The target is Prophage regulatory protein-like protein, from Legionella.

Target sequence: MTDLQEPQIYYMKDVKQLTRRSPLTLRRWWEKGKFPKPTKLHSSVLAWNAATIHRWLDENVPETNHDE

Starting antibody Fv, numbered sequentially along each chain: VH: QVQLLESGGKLVKPGGSLRLSCAASGFTFDFYDMIWIRQAPGKGLEWISYIDPDGEKIIYADSLMGRFTISRDNAKNSLYLQMNSLRTEDTAVYYCARVKWIYLGGRITPVGFDHWGQGTLVTVSS VL: DIVMTQSPLSLPVTPGEPASISCRSSQSLLSSNGYNYLEWYLQKPGQSPQLLIYLASYRFSGVPDRFSGSGSGTDFTLKISRVEAEDAGVYYCMQDLQSPGTFGGGTKVEIK

In silico complex, binder last:
């Protein structure tokens, strides 16, 4: 069941905040198949499924999430 | 299994140049900030240079006085340190290290050096 | 640069006894996010340094629970509840709040 309080869609600003990486770095990664590729929306807005981003984080940042 | 392997350390004369390499394996090198740290014989650790995944942010310790250049080649999973105008004070074991990621407050935060190479000895002597 | 000062410089310890190492910084390491950017490393004889503690109090993966870090602001402590022979080496604190990062001068732990 989807958590209704979490966003379903992340935009570049959300992904930048989560990964702490520049858009140029993120683009280089997804072009190499090392980061999830975005969907291009109207007017060239880039979007990701939020679940896909969190799955990537779980796979690539294993000693994580010191939530306070 | 994460591995970092430094190479290129040797005896050089003052004023000389030397390039160190660090070969990475067992992880996605492109994702990680990398760092060089050195240790003079019988002395403590000194942070010397840092590079982010794409080489967009590079930082040097002021003690290097512009004599060293850090670089990386992500296609070769390799980190480099070009050392010029070497001085006797640069005599040290040089380590490469990987900066650890943590997920902190809803974002990735690089903190700590979780894997180090074995080091390569640079001796600067006349 | 933030100056890191460790004490003692040398710490002889009998196996099975506790050990405590102090690290002080010239500026607070407490970030606005509530975390202290202080790390502890161990360099065993003839080896590369290894990470023990990050963010002042979090043990790195595989580090035995006899190691604990504490402190906030400018004063930090690494404790070993019962020292083992394999714990011998030089311990370094490092601040990771500002670039360049800076290490303490080290504390040599010797097993008697």
């Amino acid at each position: 069941m989807t958590d209704l309080q979490e966003p379903q869609i992340y935009y570049m600003k959300d992904v930048k905040q989560l990964t702490r990486r520049s858009p140029l770095t993120l683009r280089r990664w997804w072009e190499k198949g090392k980061f999830p590729k975005p969907t291009k929306l109207h007017s060239s807005v880039l979007a990701w499924n939020a679940a896909t981003i969190h799955r990537w984080l779980d796979e690539n940042v294993p000693e994580t999430n010191h939530d306070e | 299994q994460v591995q970092l392997l430094e190479s290129g350390g040797k005896l050089v004369k003052p004023g000389g140049s030397l390039r160190l390499s660090c070969a990475a394996s067992g992880f996605t090198f492109d994702f990680y900030d990398m760092i060089w740290i050195r240790q003079a014989p019988g002395k403590g650790l000194e942070w010397i240079s840092y590079i982010d995944p794409d080489g967009e942010k590079i930082i040097y310790a002021d003690s290097l006085m512009g004599r060293f250049t850090i670089s990386r080649d992500n296609a070769k999973n390799s980190l480099y340190l070009q050392m010029n105008s070497l001085r006797t004070e640069d005599t040290a074991v040089y380590y490469c290290a990987r900066v650890k990621w943590i997920y902190l407050g809803g974002r990735i935060t690089p903190v700590g050096f979780d894997h180090w190479g074995q080091g390569t000895l640079v001796t600067v002597s006349s | 640069d933030i100056v890191m000062t460790q004490s003692p410089l040398s710490l002889p310890v009998t196996p099975g006894e506790p050990a405590s190492i102090s690290c002080r910084s010239s500026q607070s390491l407490l970030s606005s996010n509530g975390y202290n950017y202080l790390e502890w490393y161990l360099q065993k004889p003839g080896q590369s340094p290894q990470l023990l503690i990050y963010l002042a109090s979090y043990r790195f993966s595989g580090v035995p629970d006899r190691f604990s870090g504490s402190g906030s602001g400018t004063d930090f402590t690494l404790k070993i509840s019962r020292v083992e022979a394999e714990d011998a080496g030089v311990y370094y604190c490092m601040q990771d709040l500002q670039s360049p990062g800076t290490f303490g001068g080290g504390t040599k732990v010797e097993i008697k």

All structures and binding effects described here are computed, not measured.

## Candidate 1

What does heavy-chain L104K in CDR-H3 do?

Result: Predicted binding is about the same, and the starting design remains the running best. The leucine only grazes target H66, and the lysine only grazes target E63 and T64, which suggests that this position contributes little.

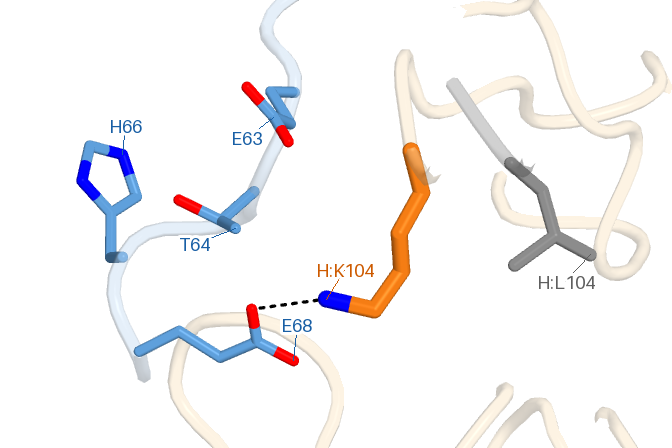
Heavy-chain L104K, with the old side chain in gray, the new one in orange, and target E63, T64 and H66 in blue. The close-ups each come from a single predicted structure, whose polar contacts are dashed; the description keeps to bonds found in a majority of the models.

## Candidate 2

How does heavy-chain Y103F in CDR-H3 fare together with light-chain Y58N in CDR-L2?

Result: The modelled interface improves, and both replacements enter the running best. Heavy-chain Y103 rests against target L57, while phenylalanine also reaches target L18 and T64. Dropping the hydroxyl may suit this largely nonpolar patch. The light-chain replacement gives up contact with target H66, and neither change can be credited alone.

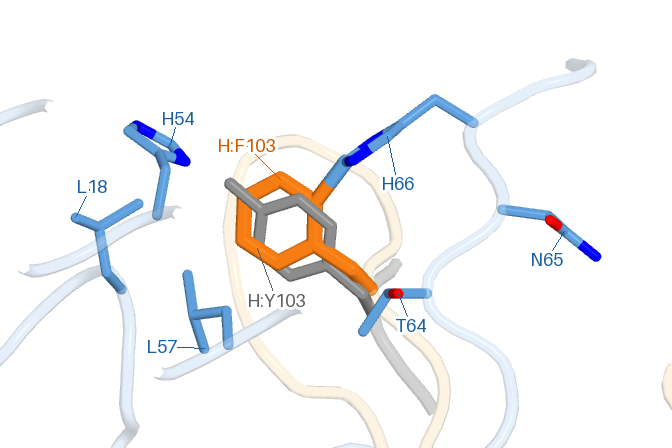
Heavy-chain Y103F near target L18, H54, L57 and T64.

## Candidate 3

What follows from heavy-chain W101Q in CDR-H3?

Result: This replacement is predicted to strengthen binding and is carried forward. Tryptophan lies against target R21 and V61, whereas glutamine hydrogen-bonds to R21. A smaller, polar partner may suit that arginine better. Elsewhere, heavy-chain D30 gains a backbone hydrogen bond to target W29.

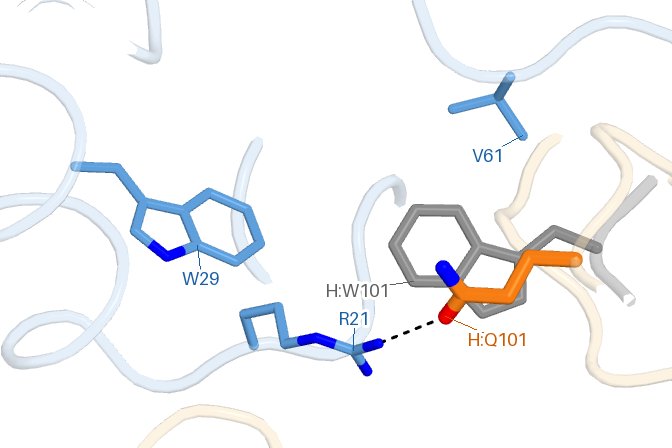
Heavy-chain W101Q with target R21, W29 and V61.

## Candidate 4

What is the effect of heavy-chain Y32F in CDR-H1?

Result: Affinity is expected to stay much the same, so the running best stands. Neither ring keeps a steady contact with the target, which probably leaves the hydroxyl little to do.

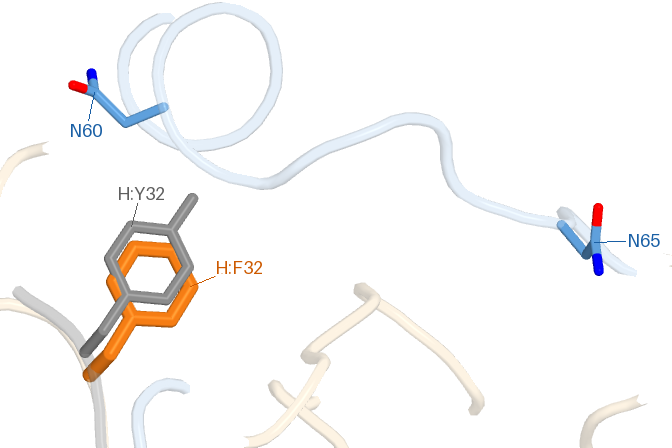
Heavy-chain Y32F with target N60 and N65.

## Candidate 5

What happens with heavy-chain D30K in CDR-H1 and heavy-chain R98K in CDR-H3?

Result: The pair is predicted to destabilize the complex greatly and is dropped. Heavy-chain D30 forms salt bridges with target K32 and K34, while heavy-chain R98 has no lasting target contact. The candidate cannot be placed reliably, so its contacts are unknown. Repulsion between lysines is a plausible cause, though R98K may contribute.

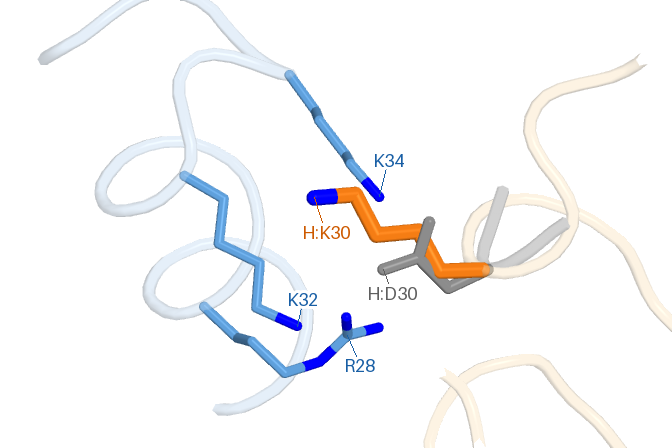
Heavy-chain D30K, laid onto the earlier design's pose, with target R28, K32 and K34.

## Candidate 6

How does the complex respond to heavy-chain I108F in CDR-H3?

Result: Predicted binding is far weaker, and isoleucine stays. It nestles among target T19, W56, L57 and V61, with a backbone-to-backbone hydrogen bond to target L18. Phenylalanine yields no dependable binding geometry, perhaps because its rigid ring is too bulky for the site.

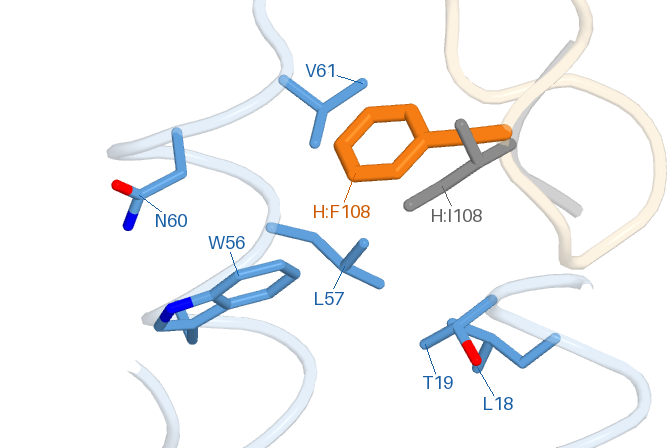
Heavy-chain I108F, laid onto the earlier design's pose, with target L18, T19, W56, L57 and V61.

## Candidate 7

What comes of heavy-chain D54S in CDR-H2?

Result: The replacement is expected to enhance affinity and joins the running best. Aspartate hydrogen-bonds to target T25 and forms a salt bridge with target R28. Serine keeps the T25 bond, lies against R28 and makes a backbone hydrogen bond to it. Heavy-chain E56 also gains a hydrogen bond to target T25. This polar network may outweigh the lost charge pair.

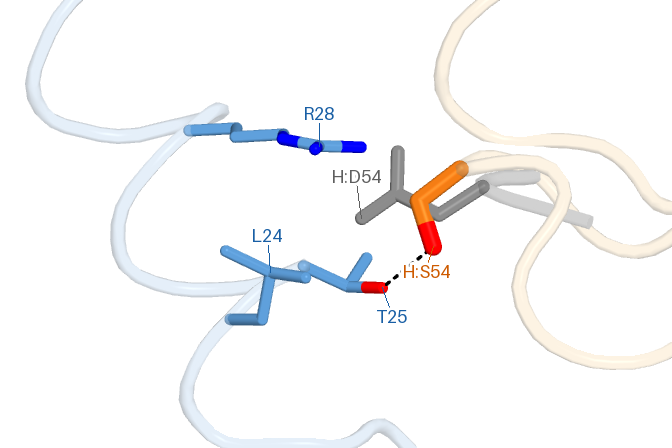
Heavy-chain D54S with target L24, T25 and R28.

## Candidate 8

What do heavy-chain F31H in CDR-H1 and heavy-chain P53L in CDR-H2 do together?

Result: The modelled interface deteriorates sharply, and neither is kept. The phenylalanine contacts target W29, K34, W56 and N60, and the proline sits against target R21 and W29. No trustworthy pose emerges for the new pair. A more polar ring, a larger side chain in place of proline, or both may disturb the fit around target W29.

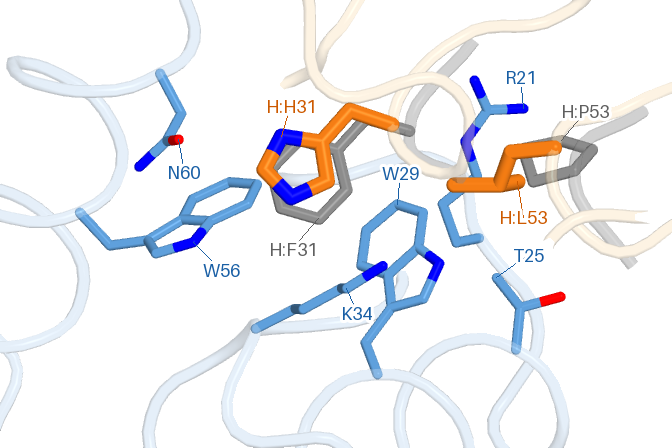
Heavy-chain F31H and P53L, laid onto the earlier design's pose, with target R21, W29, K34 and W56.

## Candidate 9

How do heavy-chain I102V and T109V, both in CDR-H3, fare?

Result: They are predicted to weaken binding, leaving the running best unchanged. Heavy-chain I102 brushes target V61 and P62, and valine brushes these and E63. Heavy-chain position 109 has no steady target contact in either form. The contacts do not explain the loss.

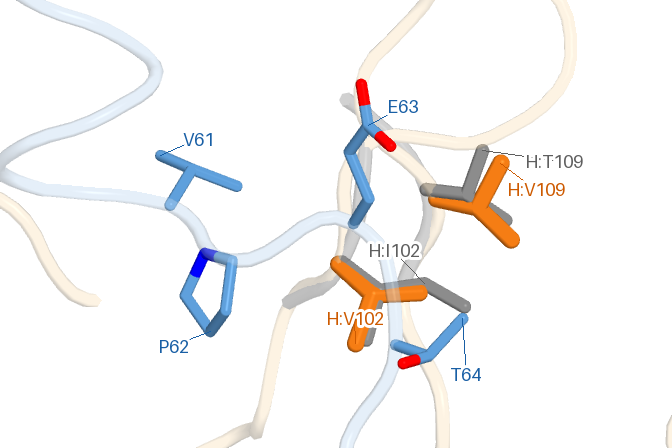
Heavy-chain I102V and T109V with target V61, P62, E63 and T64.

## Candidate 10

What does heavy-chain F31Y in CDR-H1 change?

Result: Predicted binding holds about level, and phenylalanine stays. Tyrosine preserves the packing against target W29, K34, W56 and N60, and adds hydrogen bonds to W56 and the K34 backbone. These may only repay the cost of taking the hydroxyl out of water.

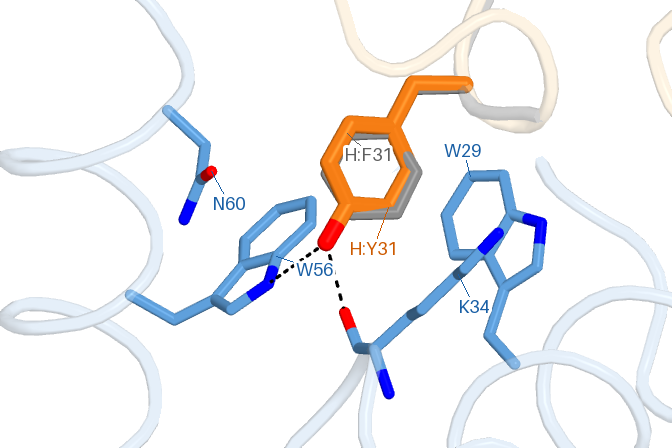
Heavy-chain F31Y with target W29, K34, W56 and N60.

## Candidate 11

What happens with heavy-chain P53I in CDR-H2?

Result: It is expected to reduce affinity greatly and is set aside. Proline fits against target R21 and W29, whereas the isoleucine candidate has no reliable placement. Together with the earlier leucine candidate, this suggests that proline's compact ring or its hold on the loop matters.

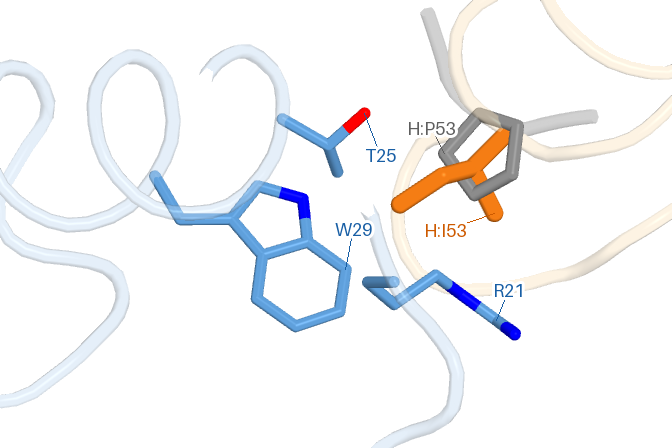
Heavy-chain P53I with target R21, T25 and W29.

## Candidate 12

What is the effect of light-chain F60L in CDR-L2?

Result: The modelled interface is about as good as before, so the running best stands. At this stage, neither side chain engages the target consistently. Heavy-chain R107 gains a hydrogen bond to the backbone of target Q17, without evident benefit.

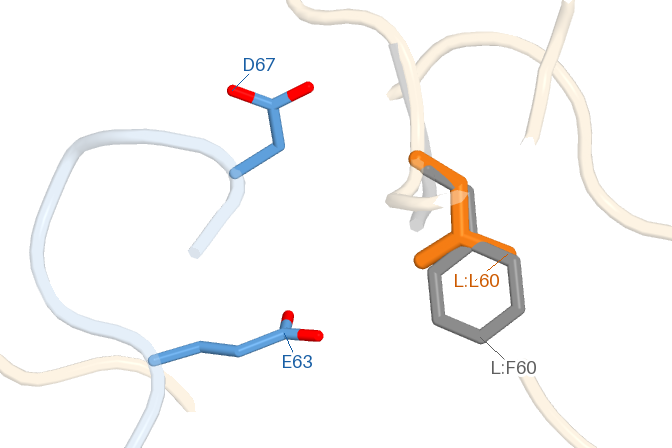
Light-chain F60L with target E63 and D67.

## Candidate 13

How does heavy-chain I108S in CDR-H3 fare?

Result: Serine is predicted to destabilize the complex severely and is not kept. Isoleucine presses against target T19, L57 and V61, while the serine candidate's pose is too uncertain to read. With both a small polar residue and a large aromatic one faring badly, the site appears to need aliphatic bulk of a particular shape.

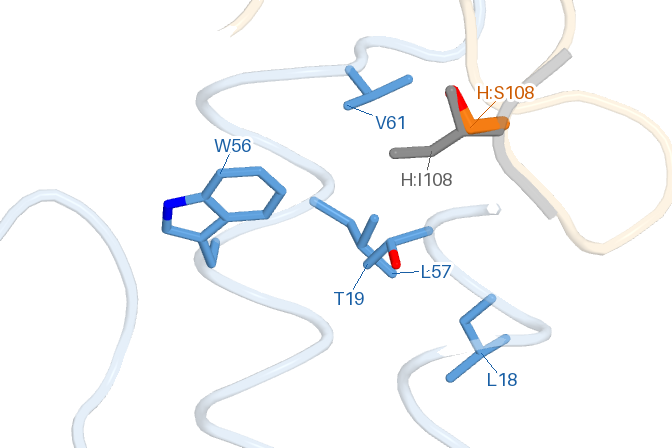
Heavy-chain I108S with target L18, T19, L57 and V61.

## Candidate 14

What follows from heavy-chain I102T in CDR-H3?

Result: Predicted binding is weaker, and the running best is retained. Isoleucine skims target V61 and P62, whereas threonine hydrogen-bonds to target T64 and to the backbones of P62 and T64. The added bonds do not account for the decline, though shedding water from these polar groups may cost more than the bonds return.

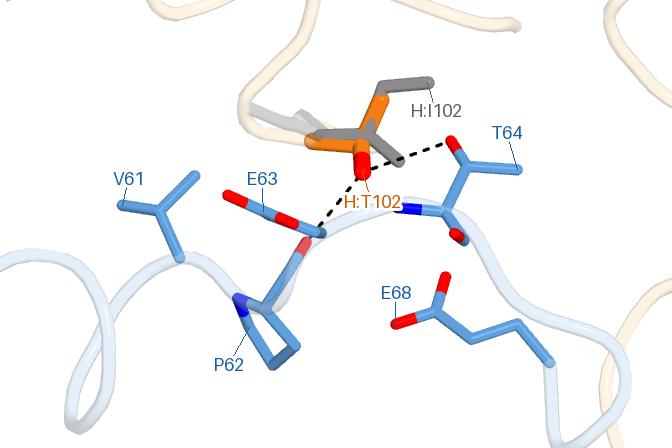
Heavy-chain I102T with target V61, P62, E63 and T64.

## Candidate 15

What do heavy-chain I102V and P110F, both in CDR-H3, do together?

Result: They are predicted to stabilize the complex, and both enter the running best. Valine settles against target T64, where isoleucine only grazed target V61 and P62. Proline contacts target R20, while phenylalanine covers both R20 and R21, plausibly because an aromatic face suits arginine side chains. Light-chain Y54 also gains a hydrogen bond to target D67. I102V fared worse with another partner, which hints at P110F as the source of the gain, but neither is tested alone.

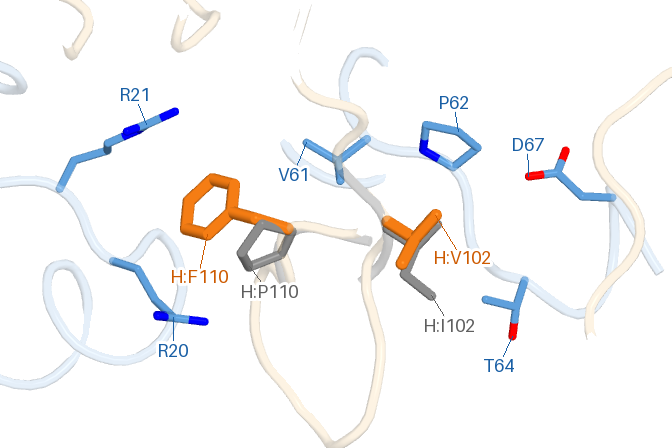
Heavy-chain I102V and P110F with target R20, R21, V61, P62 and T64.

## Candidate 16

What comes of heavy-chain G55S in CDR-H2 with heavy-chain R107I in CDR-H3?

Result: Expected affinity is essentially unchanged, and neither is adopted. Heavy-chain position 55 makes no lasting target contact as glycine or serine. The arginine lies against target L18 and R20, close to the latter's positive charge, while isoleucine contacts target Q17 and R20. Removing the like-charge pairing brings no clear gain in this combination.

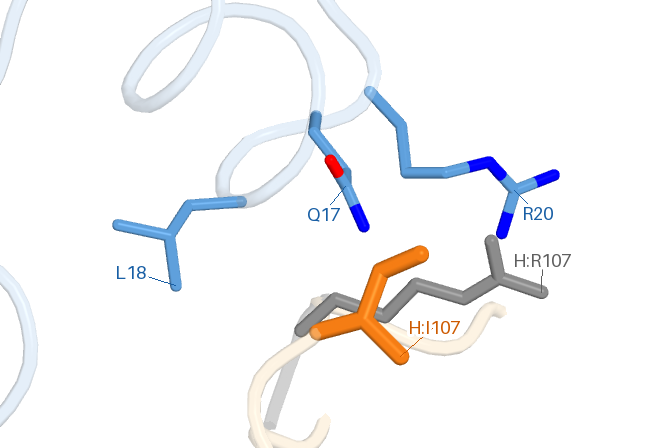
Heavy-chain R107I with target Q17, L18 and R20.

## The overall best

Which design comes out ahead?

Candidate 15 does, with far stronger predicted binding than the starting design and a confidently modelled interface. It carries heavy-chain D54S, W101Q, I102V, Y103F and P110F, plus light-chain Y58N.

Final sequence: VH: QVQLLESGGKLVKPGGSLRLSCAASGFTFDFYDMIWIRQAPGKGLEWISYIDPSGEKIIYADSLMGRFTISRDNAKNSLYLQMNSLRTEDTAVYYCARVKQVFLGGRITFVGFDHWGQGTLVTVSS VL: DIVMTQSPLSLPVTPGEPASISCRSSQSLLSSNGYNYLEWYLQKPGQSPQLLIYLASNRFSGVPDRFSGSGSGTDFTLKISRVEAEDAGVYYCMQDLQSPGTFGGGTKVEIK

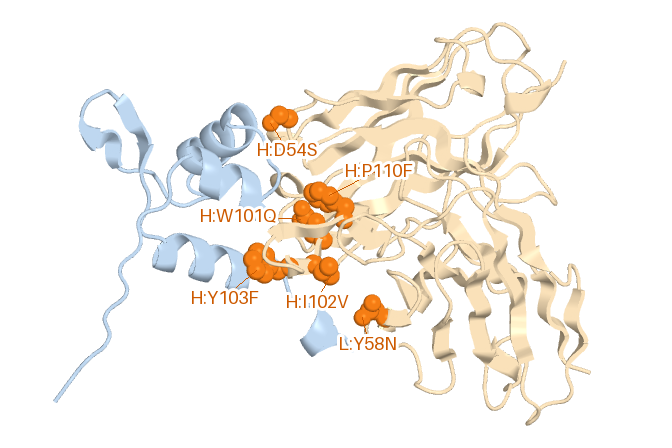
The final complex, with the target in pale blue, the binder in pale orange and the side chains that differ from the start as orange spheres.

## What does this target want from a binder?

The predictions favor an interface carried mainly by the heavy chain. Its nonpolar part sets heavy-chain I108 and F103 against the target patch formed by L18, T19, L57 and V61. Around target W29, they favor proline at heavy-chain 53 and phenylalanine or tyrosine at heavy-chain 31.

The target's basic residues take varied partners. Heavy-chain D30 pairs with target K32 and K34, and heavy-chain D33 with target R21, yet serine is preferred to aspartate at heavy-chain 54, beside target T25 and R28. Glutamine at heavy-chain 101 offers target R21 a hydrogen bond. Heavy-chain F110 against target R20 and R21 is favored in combination with heavy-chain V102 against target T64.

The predictions argue against phenylalanine or serine at heavy-chain 108, larger branched side chains at heavy-chain 53, threonine at heavy-chain 102 and, probably, a positive charge at heavy-chain 30. They also caution that extra hydrogen bonds alone do not ensure stronger predicted binding.